# Side-chain requirements at a nanobody interface with a lysozyme inhibitor domain

The target is a C-type lysozyme inhibitor domain-containing protein from Alphaproteobacteria: MRTPEIRSLFQNALLLAAASYLLAGCDELTRFTQERYECGNNPNGLVEIDFREFKKGSEAAVTFTDETIKMPIIESSDERFTLASQGLIVRVDRGSGTIRLTRGTSYRNVKCKKSKFRM

The starting binder is a 124-residue nanobody (VHH): QVQLVESVGGLVQPGDSLRLSCAASGPNIRIYKVAWFRQVPGKEREFVSHILDNGTTYYADSVEGRFTISRDSAKRTVYLQMNTLAPEDTAAYYCAAVYRDLDSDDPDDFKWSWGQGTLVTVSS

Predicted starting complex, target first:
């Protein structure tokens, strides 16, 4: 509870400090969100894609039944991630969880379950 | 379609340096990634390095510290500077690009294109 004198001088400072803390906290949480795409049994052997950072140039872990590949994000938007490495292109639809694996002229769609994590 | 032309490789001695270039051409394209791979006959193609259109680079452990990838965006050319070459670096070197055709209506229509390869031989 604030007295009128404290309210007139410190109220503005406390409100500014409190707003700053809240805004900083929200920004930090948003930047550290993780997205994981878990894929059930499918003919392509795709098990999981794990995004720990969302910016172009960061890597996502793409796990197949026999290996995990670190693939760079070459495009990132609210709707899509696109990964490309070793002749493979992986397109992630962030809304539906549909993953398109493209190699050469062939592609396969894999439906995966999206999970979001706040870190 | 994008066409990739690697520079002529060479025969060098251990400890030497060599610079490869990869020039990309094609009407109305945008290149998002250029990568170098290398292949010894009878073995699988091995990743060497890549550079993204935002300048981010990455190197295989076997070449980090010795090789440097760089880009001249104005000339659509990517370079691989190879220093302190060893016999183990002997391979056919391939550049590859991930690109999009700007005439396409699909903003997610990314494709790979590959160069023909150039031989680098490091012999004592």
């Amino acid at each position: 509870m604030r007295t009128p004198e404290i309210r007139s001088l410190f109220q503005n400072a406390l409100l500014l400090a409190a707003a700053s803390y809240l805004l900083a906290g929200c920004d930090e949480l948003t930047r550290f969100t993780q997205e994981r795409y878990e894929c059930g049994n499918n003919p392509n052997g795709l098990v999981e894609i794990d995004f720990r950072e969302f910016k172009k140039g960061s890597e996502a872990a793409v796990t197949f039944t026999d290996e995990t590949i670190k693939m760079p994000i070459i495009e990132s938007s609210d709707e899509r991630f696109t990964l490309a490495s070793q002749g493979l292109i992986v397109r992630v639809d962030r809304g539906s969880g549909t993953i398109r694996l493209t190699r050469g002229t062939s592609y396969r769609n894999v439906k995966c379950k999206k999970s979001k994590f706040r870190m | 379609q994008v066409q990739l032309v690697e520079s002529v490789g060479g025969l060098v001695q251990p400890g030497d340096s060599l610079r490869l270039s990869c020039a990309a051409s094609g009407p109305n394209i945008r290149i998002y990634k250029v990568a170098w791979f290398r292949q010894v006959p009878g073995k699988e193609r091995e990743f060497v390095s890549h550079i993204l259109d935002n300048g981010t680079t990455y190197y295989a452990d076997s070449v980090e510290g010795r090789f440097t990838i760089s880009r001249d965006s104005a000339k659509r050319t990517v370079y691989l500077q190879m220093n302190t070459l060893a016999p183990e670096d002997t391979a056919a070197y391939y550049c590859a690009a991930v690109y999009r055709d700007l005439d396409s209506d699909d903003p997610d229509d990314f494709k790979w294109s590959w160069g023909q390869g150039t031989l680098v031989t490091v012999s004592s």

The site spans several target strands and nearby loops. Target P72, I74, A84 and I89 offer nonpolar surface beside the Q86–G87 loop, while K56, E59, E75, R80, R91 and R100 supply charge. Numbering is sequential along each chain rather than by an antibody scheme.

All structures and outcomes here come from a structural model and are plausible predictions that no experiment has checked. Each variant is built on, and compared with, the best design so far, called the reference. Mutations are always in the binder.

## The Q86 loop and the charged flanks

Variant 1 combines N to T at position 54 with W to Q at position 112, and is predicted to be strongly damaging. In the reference, binder N54 in CDR2 hydrogen-bonds to the backbone of target K56. Binder W112 in CDR3 covers target A84–G87 and I89, and hydrogen-bonds to the L88 backbone. The model cannot place the variant reliably. Glutamine probably lacks the necessary surface, although either mutation could be responsible.

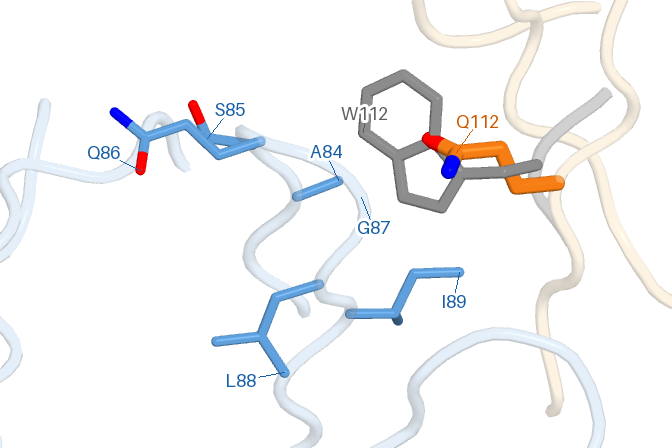
W to Q at position 112 beside target A84–I89, with the old side chain gray, the new one orange and target residues blue. Here and below, any dashes link polar atoms that lie close in one sampled model; a bond that most other predictions lack is treated as absent in the text.

Variant 2 changes D to N at both positions 53 and 108, and computed binding falls steeply. Binder D53 in CDR2 and D108 in CDR3 form salt bridges with target K56 and R80, respectively. The amides have similar shapes but no charge, and no dependable complex emerges, suggesting that at least one bridge matters.

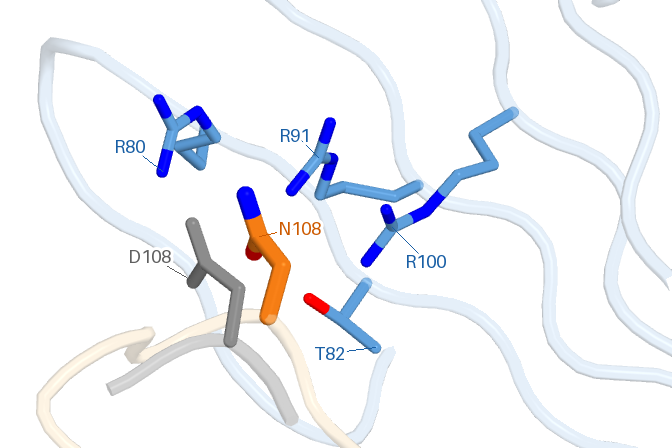
D to N at position 108, overlaid on the reference pose, near target R80, T82, R91 and R100.

Variant 3 pairs Y to K at position 58 with D to N at position 106, and computed binding goes up. Binder Y58 in CDR2 only grazes target E59, whereas lysine forms a salt bridge with it. In CDR3, N106 gives up the aspartate's faint contact with target R100.

Nearby, binder D109 gains a bridge to target R100, and binder R100 gains one to target E75 while approaching the like-charged R80. Binder D108 loses its packing against target R80 and R91. Better charge pairing plausibly explains the gain, though the mutations are not separated. Both carry forward in the new reference.

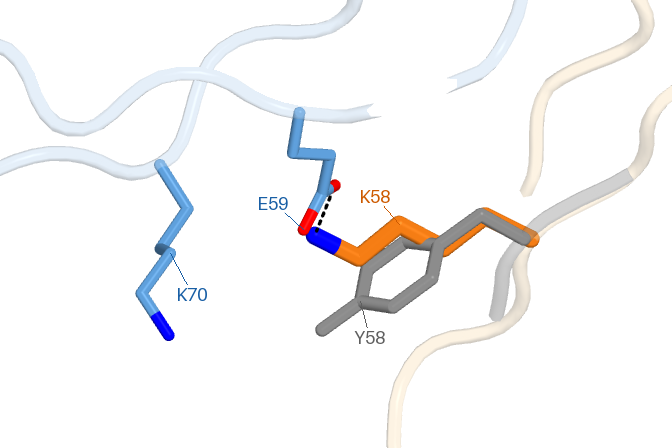
Y to K at position 58, with target E59 and K70.

## CDR3 and CDR1 over the target strands

Variant 4, with D to R at position 109 and F to Y at position 110, is predicted to be severely damaging. Binder D109 bridges target R91 and R100, while F110 rests on target I74, E75, T82 and I89. The variant's placement is uncertain. An arginine facing two arginines is the likelier problem, but the added tyrosine hydroxyl may also fit poorly.

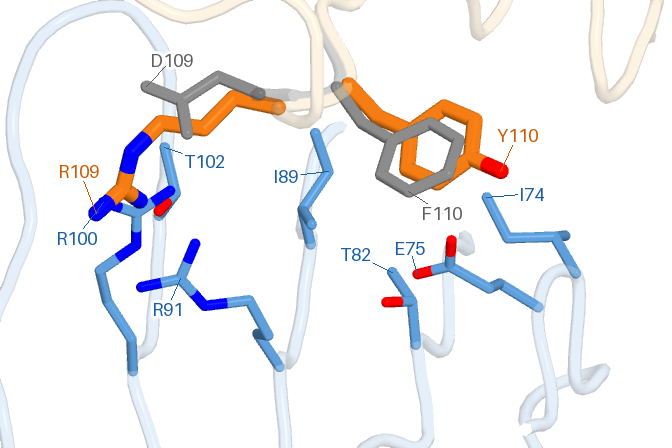
F to Y at position 110 and D to R at position 109, overlaid on the reference pose, near target I74, E75, T82, I89, R91 and R100.

Variant 5 makes a single mutation, W to H at position 112. Computed binding drops sharply, and the model settles on no arrangement. Histidine retains an aromatic ring and a hydrogen-bond donor, but is probably too small and polar to span target A84 to I89 as tryptophan does.

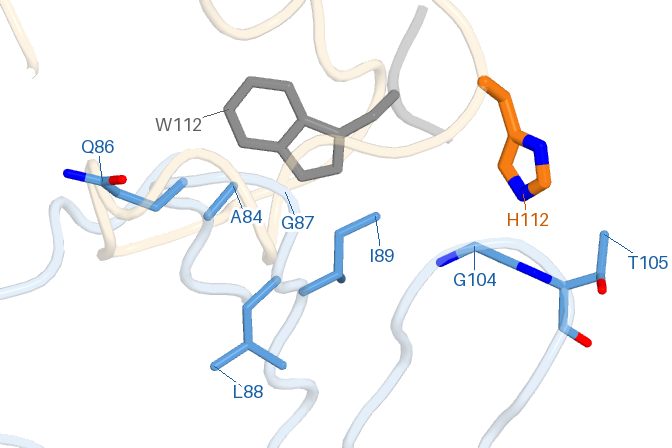
W to H at position 112, overlaid on the reference pose, near target A84 and Q86–I89.

In variant 6, W to P at position 112 is also predicted to be highly damaging, with no trustworthy pose. Proline is nonpolar, but offers neither a broad ring for the target loop nor a donor for the L88 backbone. It may also distort CDR3.

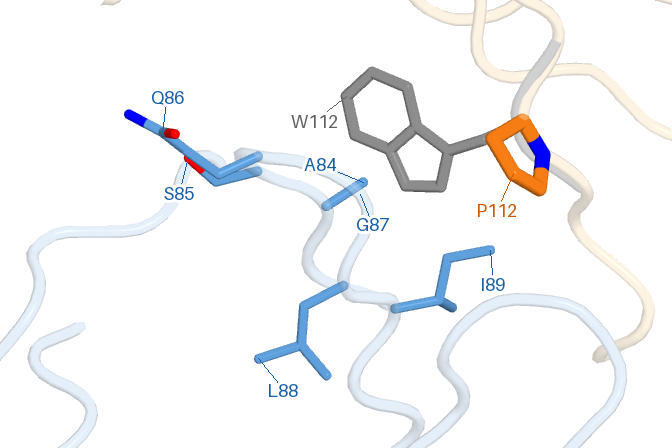
W to P at position 112, overlaid on the reference pose, beside target A84–I89.

Variant 7 introduces Y to L at position 32, and computed binding goes down markedly. In the reference this CDR1 tyrosine only brushes target K56 and I74, yet leucine leaves the complex poorly defined. The contacts do not explain so large an effect.

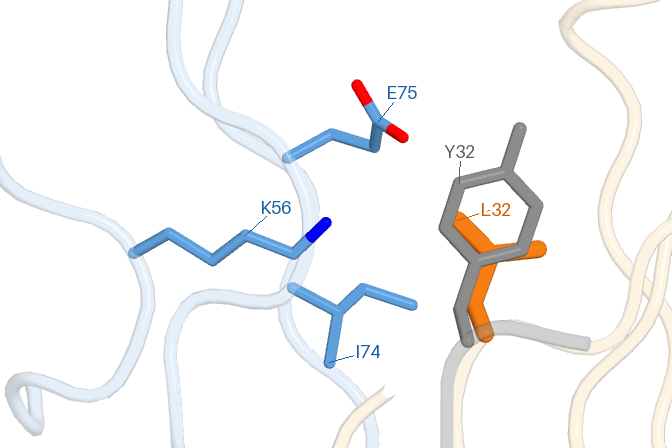
Y to L at position 32, with target K56, I74 and E75.

Variant 8 combines R to Y at position 100 with K to D at position 111, a pair predicted to be very damaging. Binder R100 bridges target E75, while K111 lightly contacts target I89. No reliable pose remains. Losing the bridge may outweigh any relief of repulsion from target R80, although the charge reversal at 111 could also contribute.

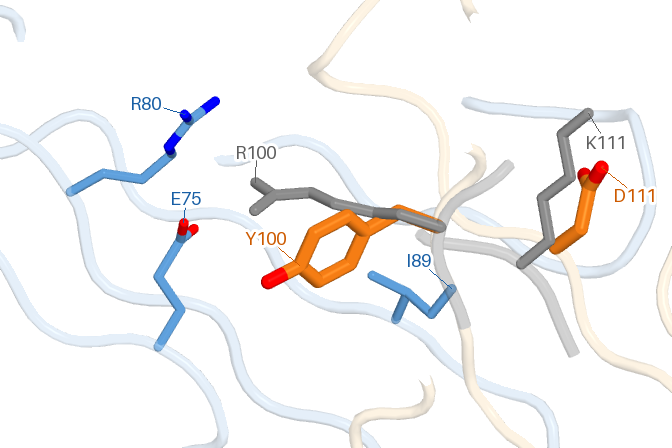
R to Y at position 100 and K to D at position 111, overlaid on the reference pose, near target E75, R80 and I89.

Variant 9 carries F to H at position 110 and W to N at position 112. Computed binding is far lower, and the binder's position is unresolved. Both original rings lie against target I89, so smaller, polar replacements presumably weaken one continuous patch. The earlier results at 112 suggest that losing tryptophan could suffice.

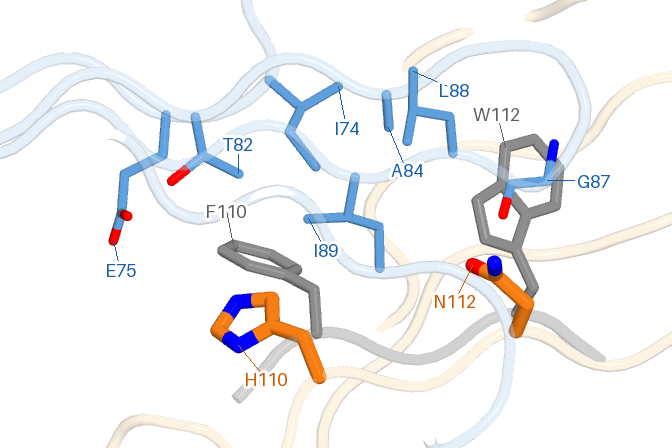
W to N at position 112 and F to H at position 110, overlaid on the reference pose, near target I74, T82, A84 and I89.

For variant 10, Y to R at position 32 and K to R at position 33 are together predicted to be heavily damaging. Binder K33 hydrogen-bonds to the target A84 backbone, and Y32 sits near target I74. The model finds no convincing complex, perhaps because two bulky cations suit this largely nonpolar surface poorly.

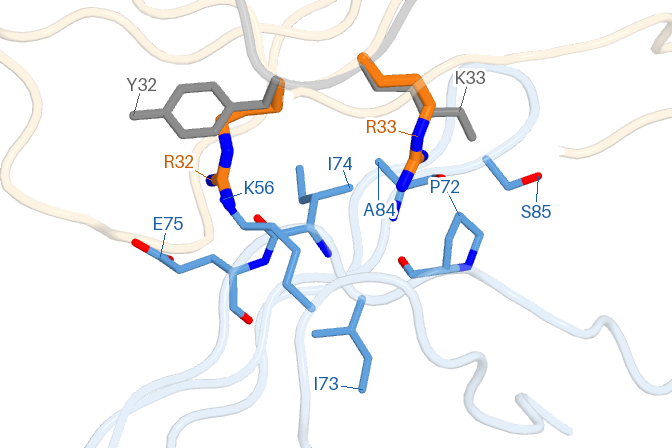
K to R at position 33 and Y to R at position 32, overlaid on the reference pose, near target K56, P72, I74 and A84.

Variant 11 joins N to R at position 54 with F to R at position 110. Computed binding goes down substantially, leaving no dependable pose. One arginine replaces the hydrogen-bonding partner of target K56 with a like charge, and the other brings charge toward target I74 and I89. Either could be unfavorable.

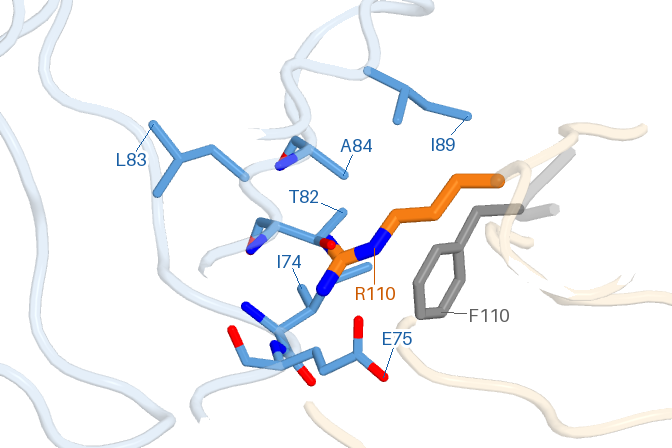
F to R at position 110, overlaid on the reference pose, near target I74, E75, T82 and I89.

Variant 12 pairs K to M at position 33 with F to P at position 110, and is predicted to be advantageous. Binder M33 trades lysine's backbone hydrogen bond for nonpolar contact with target A84, perhaps avoiding the cost of burying a charge. P110 keeps only target I89 of phenylalanine's four partners. Binder Y32 now lies against target I74 and E75 and hydrogen-bonds to the latter, while binder D108 loses its bridge to target R80. This variant becomes the reference.

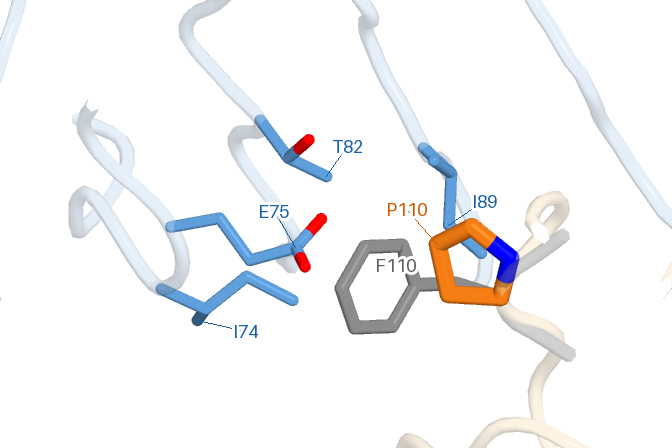
F to P at position 110, with target I74, E75, T82 and I89.

## The basic residues and the I89 patch

Variant 13 has D to L at position 53 and D to A at position 109, and computed binding declines steeply. The aspartates bridge target K56 and the target R91/R100 pair, respectively, whereas neither replacement holds a stable contact. Binder N54 also loses its packing against target K56. New contact between binder L52 and target G57 apparently cannot offset these losses.

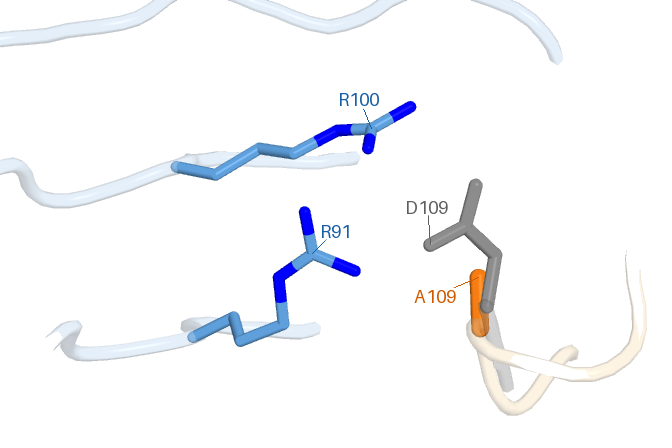
D to A at position 109, with target R91 and R100.

Variant 14 reverts P to F at position 110, and computed binding goes up. The ring again reaches target I74, E75 and T82 as well as I89. Binder D108 recovers its bridge to target R80, despite approaching E75, and binder Y32 gives up its recent contacts. This becomes the reference. It differs from variant 3 only by M33, so methionine evidently drives the predicted gain in variant 12, with proline a cost.

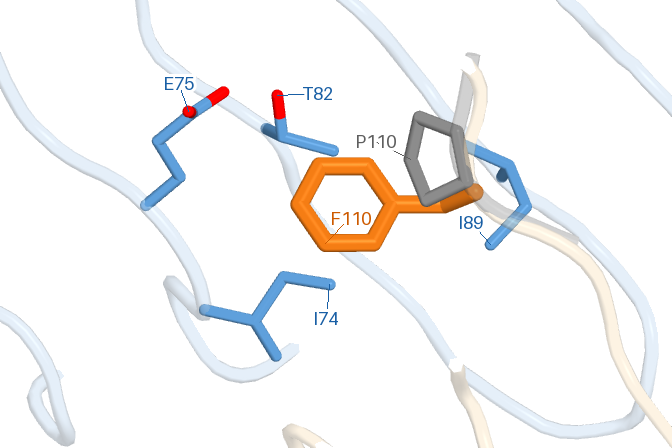
P to F at position 110, with target I74, E75, T82 and I89.

Variant 15 combines D to W at position 109 with W to L at position 112, and is predicted to be strongly damaging. Binder W109 lies against target R100 and Y107 in place of two salt bridges. L112 reaches only target G87, losing the broad coverage and the L88 hydrogen bond. Although binder M33 gains contact with target I74, hydrophobicity alone seems unable to replace the lost interactions.

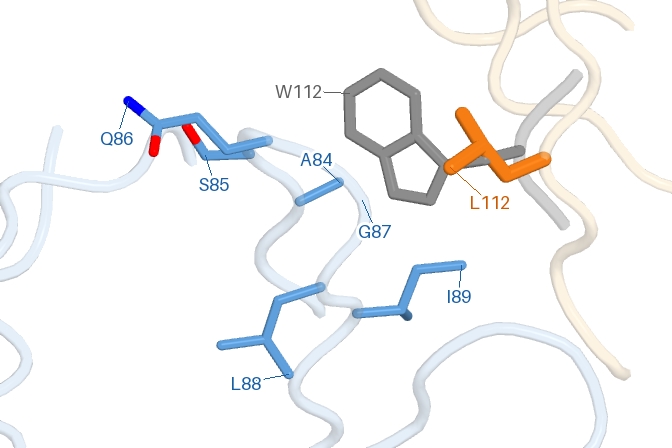
W to L at position 112, beside target A84–I89.

## The assembled interface

The best design overall is variant 14: QVQLVESVGGLVQPGDSLRLSCAASGPNIRIYMVAWFRQVPGKEREFVSHILDNGTTKYADSVEGRFTISRDSAKRTVYLQMNTLAPEDTAAYYCAAVYRDLDSDNPDDFKWSWGQGTLVTVSS

It carries K to M at position 33, Y to K at position 58 and D to N at position 106. Its interface is modelled with confidence, and its predicted binding is far better than that of the starting design.

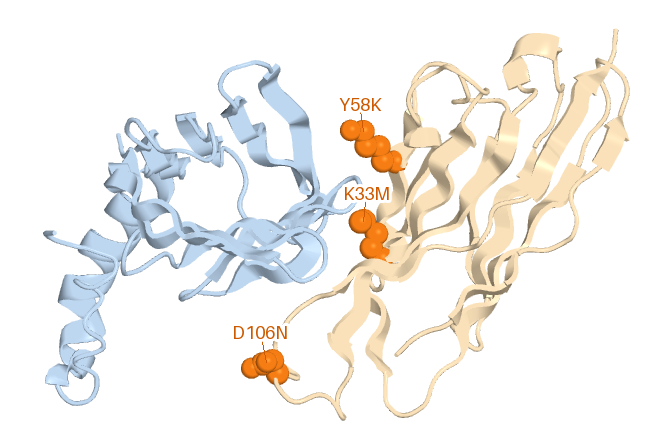
The final complex, with the target pale blue, the binder pale orange and side chains that differ from the start as orange spheres.

The predictions favor a nonpolar center on the binder: W112 across the target's Q86 loop, F110 over I74, T82 and I89, and M33 against P72 and A84. They also favor keeping binder Y32, for reasons its contacts leave unclear.

Around this center, they favor complementary charges, although these are tested only in paired mutations. Binder D53, D108 and D109 face target K56, R80 and R91/R100, respectively, while binder K58 and R100 face target E59 and E75. The predictions argue against shrinking W112, placing charge over the nonpolar patch, and neutralizing or reversing the salt-bridging aspartates.